Researcher: The surface this nanobody covers is a patch of loops and helices on a bacterial gamma-glutamylcyclotransferase family protein.

Target sequence: MALVFVYGTLLRGERNHALLGRASFGGEGRTLPAFELAHMGAYPALVAGGRVAVSGEVWDVDAATLASIDELEEVPTLYQRKRIPLEDGRVVETYLMPSESTTGARRIESGDWKRRAD

Starting binder: QVQLVESGGGLVRTGGSLRLSCAASGSIFSVSTTKWYRQAPGLQREWIATIYFSGKTEYASSVEGRFTGSRENEETVYLYLNNLEPEDTAVYYCEVRPVGELPRYWGQGTQVTVSS

Co-folded model of the target and the binder:
């Protein structure tokens, strides 16, 4: 089992949420204010090295589900899966994009993908 | 509905060049990984190139040094075919995986014919 922090298309109500299957919901979460959230069009990208706290959800997933998420995120050529601490002290798996892959994309200053239209 | 359209094929003499394109339309997608294949009559489909989201490329040995893939934008990938030989005659296909989706999409192909 692994704790995965999701912040984009895997959130409840978003188009890929069903991939989490029967994973247990671990509550809402928020990163430290050490990131950026890039607007990549139909999806976001979490980028290290900024000043934004990114909002999302924590899900407790089995190994098969983790492998399916890795496939969705095209690890490691599109996203890289890394462990990060959240504000509440939990250490979670999440998906980061190299900053050079996000060049020119606008930043979501709220840190909240569901508020991307603001 | 995503549609892929390969284009840029045609008839060319040995030693000639063509630029193939693979363009996605119908929905707003970011193309992530594009693979190029070719199929000559009576033969199996052969992988020839991969272009990643980052712009990194990989090639089959049969085309390395002659073919160059590049990412034009979020919806379009090119394959430049240089120093073409009669053995390159085939239908060329692209396979696209959109970012954040598991299904892969194929086009109907574009014919490349290399005359001696």
């Amino acid at each position: 089992m692994a704790l995965v922090f999701v912040y984009g298309t895997l959130l409840r109500g978003e188009r890929n949420h069903a991939l989490l299957g029967r994973a247990s919901f671990g509550g809402e979460g928020r990163t430290l204010p050490a990131f950026e959230l890039a607007h990549m069009g139909a999806y976001p990208a979490l980028v290290a090295g900024g000043r934004v706290a990114v909002s999302g959800e924590v899900w407790d997933v089995d190994a098969a589900t983790l492998a399916s998420i890795d496939e969705l995120e095209e690890v490691p050529t599109l996203y890289q899966r890394k462990r990060i601490p959240l504000e509440d002290g939990r250490v979670v798996e999440t998906y980061l994009m190299p900053s050079e892959s996000t060049t020119g994309a606008r930043r979501i200053e709220s840190g909240d993908w569901k508020r991307r239209a603001d | 509905q995503v549609q892929l359209v390969e284009s840029g094929g045609g008839l060319v003499r040995t030693g000639g060049s063509l630029r193939l394109s693979c363009a996605a339309s119908g929905s707003i997608f970011s193309v992530s990984t594009t693979k190029w294949y070719r199929q000559a009559p009576g033969l199996q489909r052969e992988w020839i190139a991969t272009i990643y989201f980052s712009g990194k490329t990989e090639y089959a040995s049969s085309v390395e040094g002659r073919f160059t893939g590049s990412r034009e934008n979020e919806e379009t990938v090119y394959l430049y075919l240089n120093n073409l030989e009669p053995e390159d005659t085939a239908v060329y296909y692209c396979e696209v995986r959109p970012v954040g989706e598991l299904p892969r999409y194929w086009g109907q192909g574009t014919q490349v014919t290399v005359s001696s």

What does the patch offer?

Modeller: An acidic cluster of Glu71, Glu73 and Glu74, with packing surfaces such as Tyr43, Leu72 and Leu78. Numbering is sequential along each chain, without an antibody scheme. Every structure and binding outcome here is computed rather than measured.

Researcher: The first mutant changes binder Ile28 to Ser in CDR1 and Gly100 to Lys in CDR3. Ile28 grazes target Ala42, and the Gly100 backbone hydrogen-bonds to target Asn16. What happens?

Modeller: Predicted affinity increases greatly, making this the running best. Lys100 keeps the backbone bond, packs against target Tyr43, Glu73 and Tyr79, and forms a salt bridge with Glu73. Ser28 still only grazes Ala42, so lysine's reach and charge are a plausible explanation, though neither replacement is tested alone.

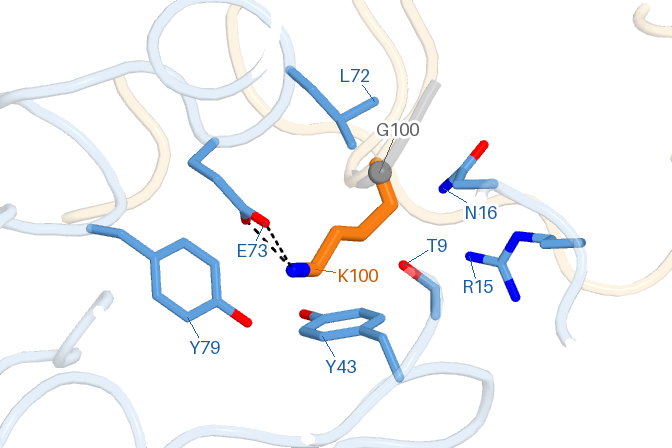
Gly100 to Lys, with the old residue gray, the new orange, and target residues including Asn16, Tyr43, Glu73 and Tyr79 blue. Each close-up shows one of several predicted models, with close polar atoms joined by dashes; only those that persist from model to model count as bonds in the text.

Researcher: What about taking that salt-bridging Lys100 to Leu, plus Leu102 to Tyr where CDR3 rests on target Glu71 and Leu72?

Modeller: Computed binding goes down sharply. No reliable arrangement emerges, but losing the positive charge or crowding position 102 could be responsible.

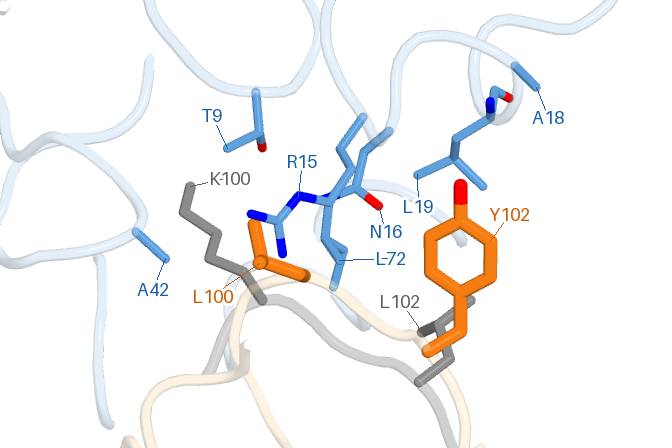
Lys100 to Leu and Leu102 to Tyr, with target Arg15, Asn16 and Leu72.

Researcher: And Ser28 to Asp, at the glancing contact with target Ala42?

Modeller: Predicted affinity is essentially unchanged, so Ser28 stays. Aspartate makes the same faint contact, probably too peripheral to matter.

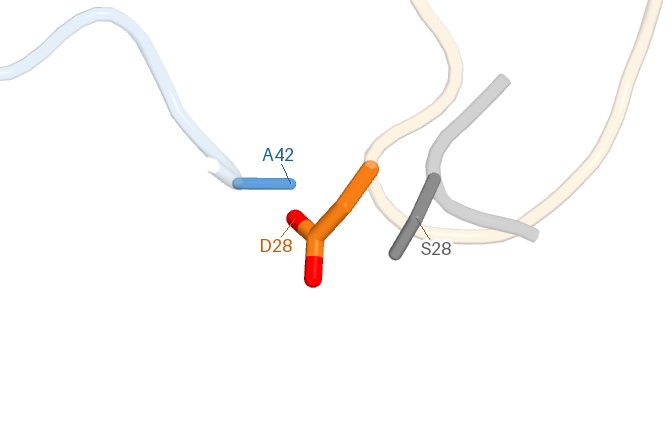
Ser28 to Asp beside target Ala42.

Researcher: In CDR2, Phe53 lies against target Leu78 and Ser101. How does Phe53 to Ile fare?

Modeller: It is predicted to weaken binding greatly. Ile53 keeps Leu78 but loses Ser101, while binder Val99 and Lys100 lose target Leu78 and Tyr79, respectively. The ring apparently spans a surface that a smaller, branched side chain cannot.

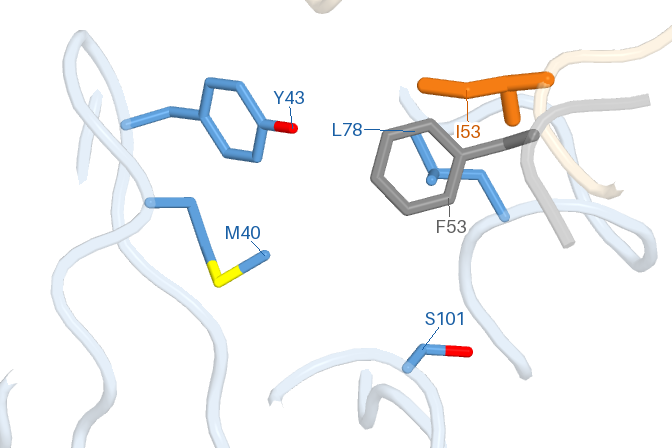
Phe53 to Ile, with target Met40, Leu78 and Ser101.

Researcher: In CDR3, Arg97 hydrogen-bonds to the target backbone at Glu71 and Leu72 and leans on Glu74, while Arg104 brushes Glu71. What of Arg97 to His with Arg104 to Asn?

Modeller: The pair is predicted to destabilize the complex severely. His97 bonds to target Glu71 and Glu74 but not Leu72, and Asn104 makes no lasting contact. Removing positive charge near the acidic cluster may outweigh a new backbone bond from Lys100 to target Arg15.

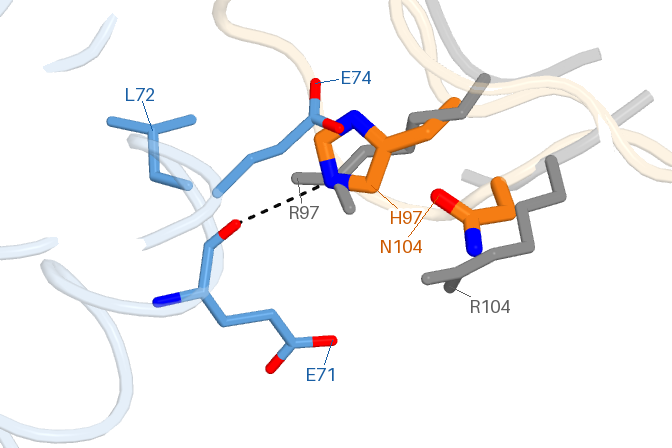
Arg97 to His and Arg104 to Asn, with target Glu71, Leu72 and Glu74.

Researcher: Tyr52 in CDR2 rests on target Thr77, and Glu101 in CDR3 skims target Leu72. What follows from Tyr52 to Gly with Glu101 to Gln?

Modeller: Predicted affinity decreases steeply, and the binder's placement becomes uncertain. Lost aromatic packing is one possible cause, but the two effects cannot be separated.

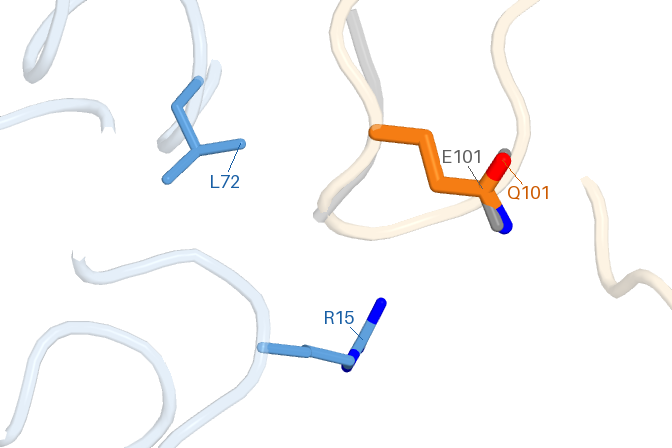
Glu101 to Gln, with target Arg15 and Leu72.

Researcher: What about Ser30 to Gly, where CDR1 lightly touches target Tyr43?

Modeller: This is predicted to improve binding and joins the running best. Gly30 has no steady contact, but binder Ser28 now hydrogen-bonds to target Arg15, and Phe29 gains packing against target Thr9 and Arg15. Glycine's flexibility may let the loop settle closer.

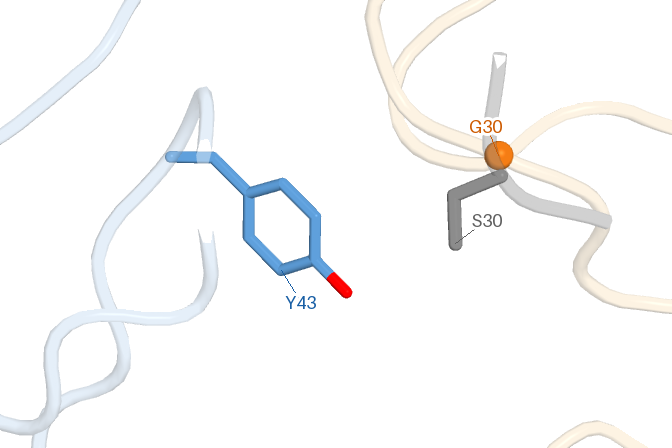
Ser30 to Gly near target Tyr43.

Researcher: Phe53 now contacts target Met40, Leu78 and Ser101, and Leu102 still covers target Glu71 and Leu72. How about Phe53 to Val with Leu102 to Phe?

Modeller: The mutant is predicted to impair binding badly. Its contacts are uncertain, though losing the ring at 53 echoes the isoleucine case, and extra bulk at 102 may contribute.

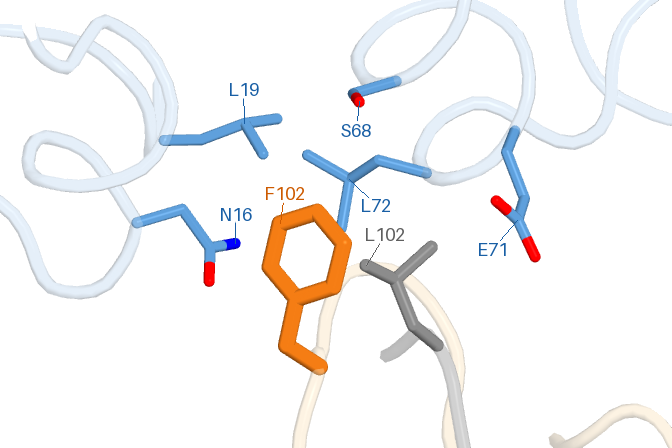
Leu102 to Phe, with target Leu19, Glu71 and Leu72.

Researcher: Ser32 in CDR1 hydrogen-bonds to target Glu74, and Glu101 still skims target Leu72. What do Ser32 to Val and Glu101 to Tyr do?

Modeller: Computed binding goes far down, with no dependable bound structure. Valine lacks serine's hydroxyl, which could cost the hydrogen bond, although the tyrosine may also interfere.

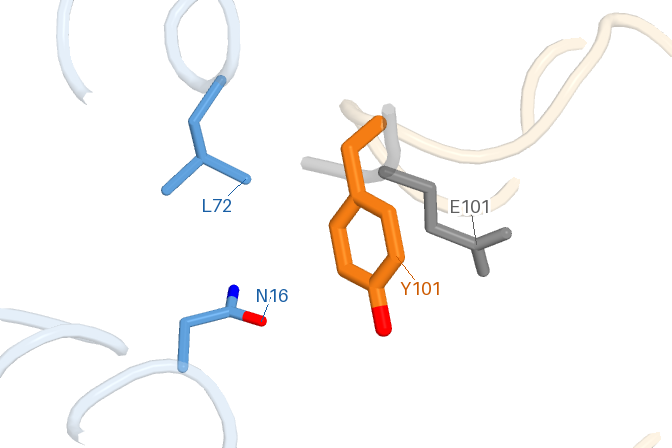
Glu101 to Tyr, with target Asn16 and Leu72.

Researcher: Arg97 contacts target Glu71 and Glu74, while Lys100 pairs with target Glu73. What about Arg97 to Asp and Lys100 to Glu?

Modeller: Together they are predicted to destabilize the complex greatly. The new contacts cannot be assigned, but two carboxylates facing the acidic cluster would likely be repelled.

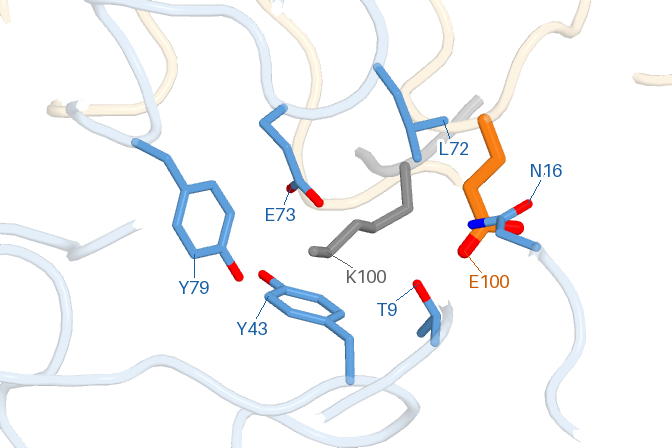
Lys100 to Glu laid onto the earlier design's pose, with target Tyr43, Glu73 and Tyr79.

Researcher: And Ser54 to Asp, where CDR2 just reaches target Ser101?

Modeller: Predicted affinity decreases. Asp54 keeps that faint contact, but Phe53 loses target Met40 and Ser101, and Phe29 loses target Thr9. The charge perhaps unsettles the neighbouring ring.

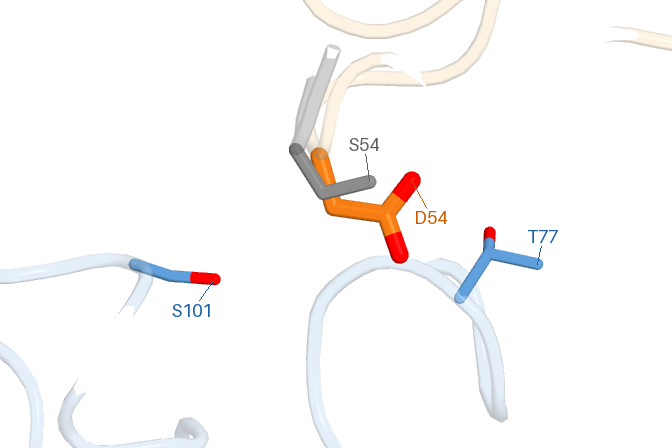
Ser54 to Asp, with target Thr77 and Ser101.

Researcher: Val99 in CDR3 sits against target Tyr43 and Leu78, beside the Lys100 bridge to target Glu73. How do Val99 to Tyr and Lys100 to Tyr fare?

Modeller: They are predicted to weaken binding substantially, leaving no trustworthy placement. Two large rings may not fit, and neither supplies lysine's charge.

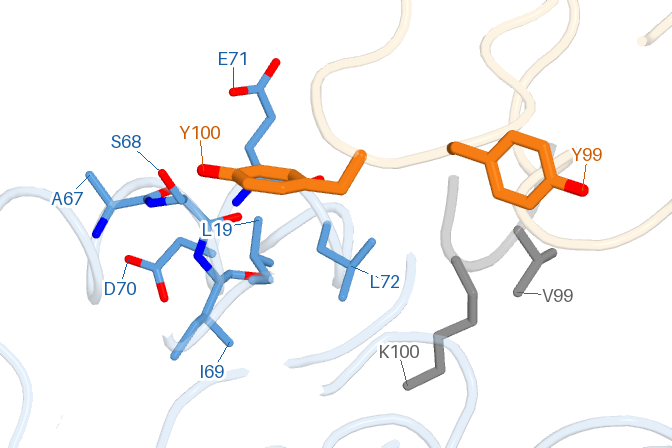
Val99 to Tyr and Lys100 to Tyr laid onto the earlier design's pose, with target Leu19, Glu71 and Leu72.

Researcher: Phe29 contacts target Thr9, Arg15, Ala42 and Tyr43, whereas Pro98 in CDR3 has no steady partner. What about Phe29 to Thr with Pro98 to Phe?

Modeller: Computed binding goes up, and both enter the running best. Thr29 retains only target Tyr43, Phe98 grazes target Glu74, and Phe53 loses target Met40. These contacts do not explain the gain.

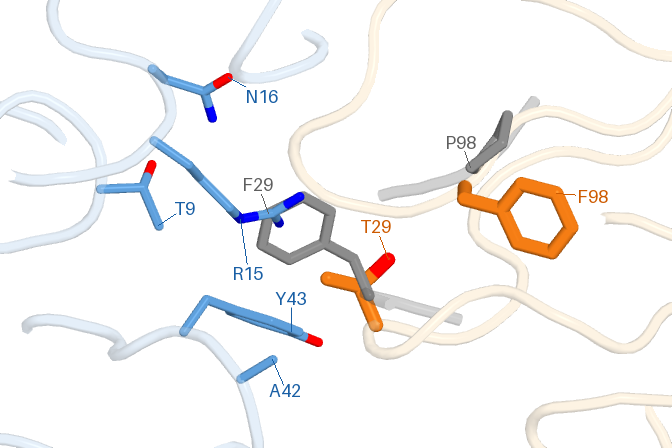
Phe29 to Thr and Pro98 to Phe, with target Thr9, Arg15, Ala42 and Tyr43.

Researcher: What does Thr29 to Leu do at that contact with target Tyr43?

Modeller: It is predicted to impair binding severely, and the bound arrangement is unresolved. Size alone seems an insufficient reason, since phenylalanine fits here in earlier designs.

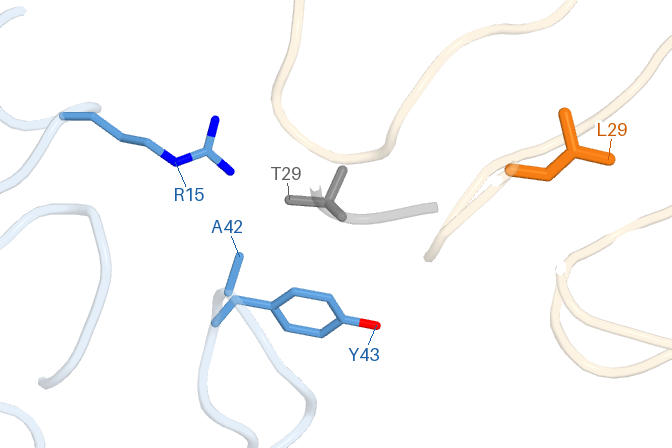
Thr29 to Leu laid onto the earlier design's pose, with target Arg15, Ala42 and Tyr43.

Researcher: In the running best, Thr29 meets target Tyr43 and Glu101 now forms a salt bridge with target Arg15. What of Thr29 to Ser with Glu101 to Val?

Modeller: Computed binding holds about level, so neither is kept. Ser29 retains Tyr43 and hydrogen-bonds to Arg15, while Val101 only brushes target Arg15 and Leu72. The new bond may offset the lost bridge.

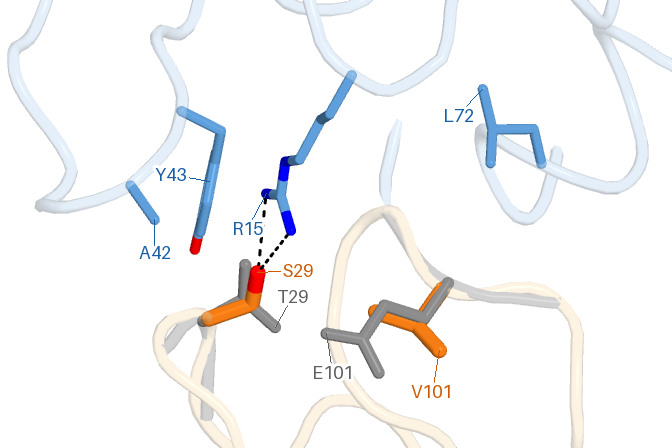
Thr29 to Ser and Glu101 to Val, with target Arg15, Tyr43 and Leu72.

Researcher: Arg97 bonds to the target backbone at Glu71 and Leu72, and Glu101 pairs with target Arg15. How about Arg97 to Ser with Glu101 to Trp?

Modeller: Predicted affinity decreases greatly. Ser97 has no stable contact, probably being too short, and Trp101 lies against Arg15 without a salt bridge. Either loss could matter.

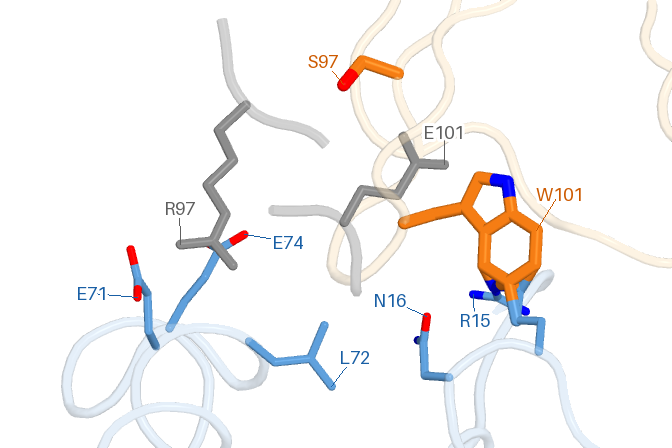
Arg97 to Ser and Glu101 to Trp, with target Arg15, Glu71, Leu72 and Glu74.

Researcher: And Arg97 to Lys at those same backbone bonds, with Tyr52 to Arg against target Thr77?

Modeller: This mutant is predicted to weaken binding. Arg52 still meets Thr77, and Lys97 keeps the bond to target Leu72 and gains a salt bridge with Glu74, but loses Glu71. Arginine's forked tip may suit position 97 better, though the missing ring at 52 could also count.

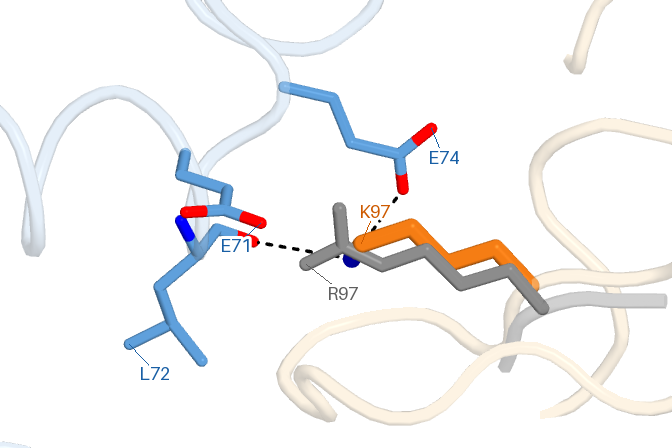
Arg97 to Lys, with target Glu71, Leu72 and Glu74.

Researcher: Phe98 only grazes target Glu74. What happens with Phe98 to Val?

Modeller: Predicted affinity stays about the same, and Phe98 remains. Val98 also grazes Glu74, while Arg97 gains a salt bridge with target Glu71 and Lys100 touches target Thr9. A ring seems unnecessary here.

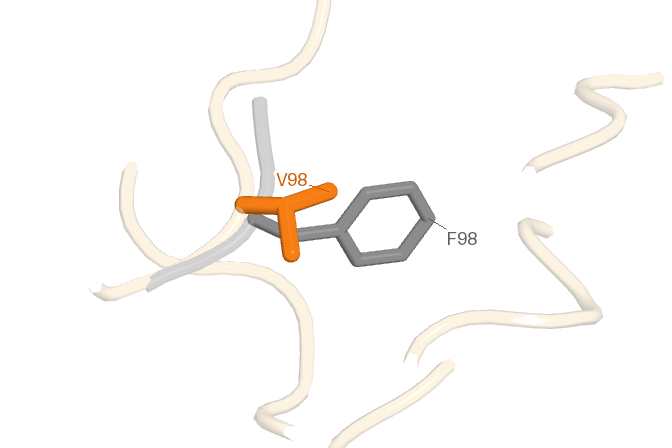
Phe98 to Val, with no target residue close enough to be drawn.

Researcher: Which design comes out best overall?

Modeller: The one carrying Ile28 to Ser, Phe29 to Thr, Ser30 to Gly, Pro98 to Phe and Gly100 to Lys. Together these are predicted to strengthen binding greatly over the start, with a confidently modelled interface.

Final binder: QVQLVESGGGLVRTGGSLRLSCAASGSSTGVSTTKWYRQAPGLQREWIATIYFSGKTEYASSVEGRFTGSRENEETVYLYLNNLEPEDTAVYYCEVRFVKELPRYWGQGTQVTVSS

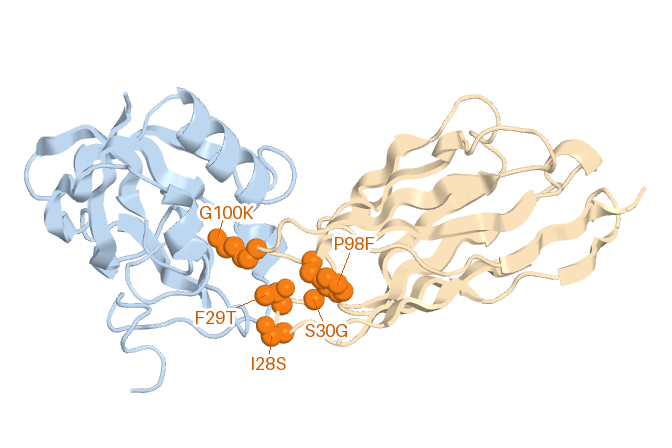
The final complex, with the target pale blue, the binder pale orange, and side chains that differ from the start as orange spheres.

Researcher: So what does this target want from a binder?

Modeller: The predictions favor long, positive side chains facing the acidic cluster: Lys100 pairing with target Glu73, and Arg97 bonding to the target backbone at Glu71 and Leu72. The small hydroxyl residues Ser32 and Thr33 engage target Glu74, while Glu101 pairs with target Arg15, though that bridge appears negotiable.

For packing, they favor aromatic Phe53 on target Leu78 and Ser101, Tyr52 on target Thr77, and moderate aliphatic residues in CDR3: Val99 on target Tyr43 and Leu78, and Leu102 on target Glu71 and Leu72. In CDR1, they favor glycine at 30 and accept a small polar residue at 29 against target Tyr43.

They argue against shrinking binder Phe53, leucine at 29 and aspartate at 54. Removing the positive charges at 97 and 100, or putting rings at 99 and 102, also looks unfavorable, although that evidence comes only from paired replacements.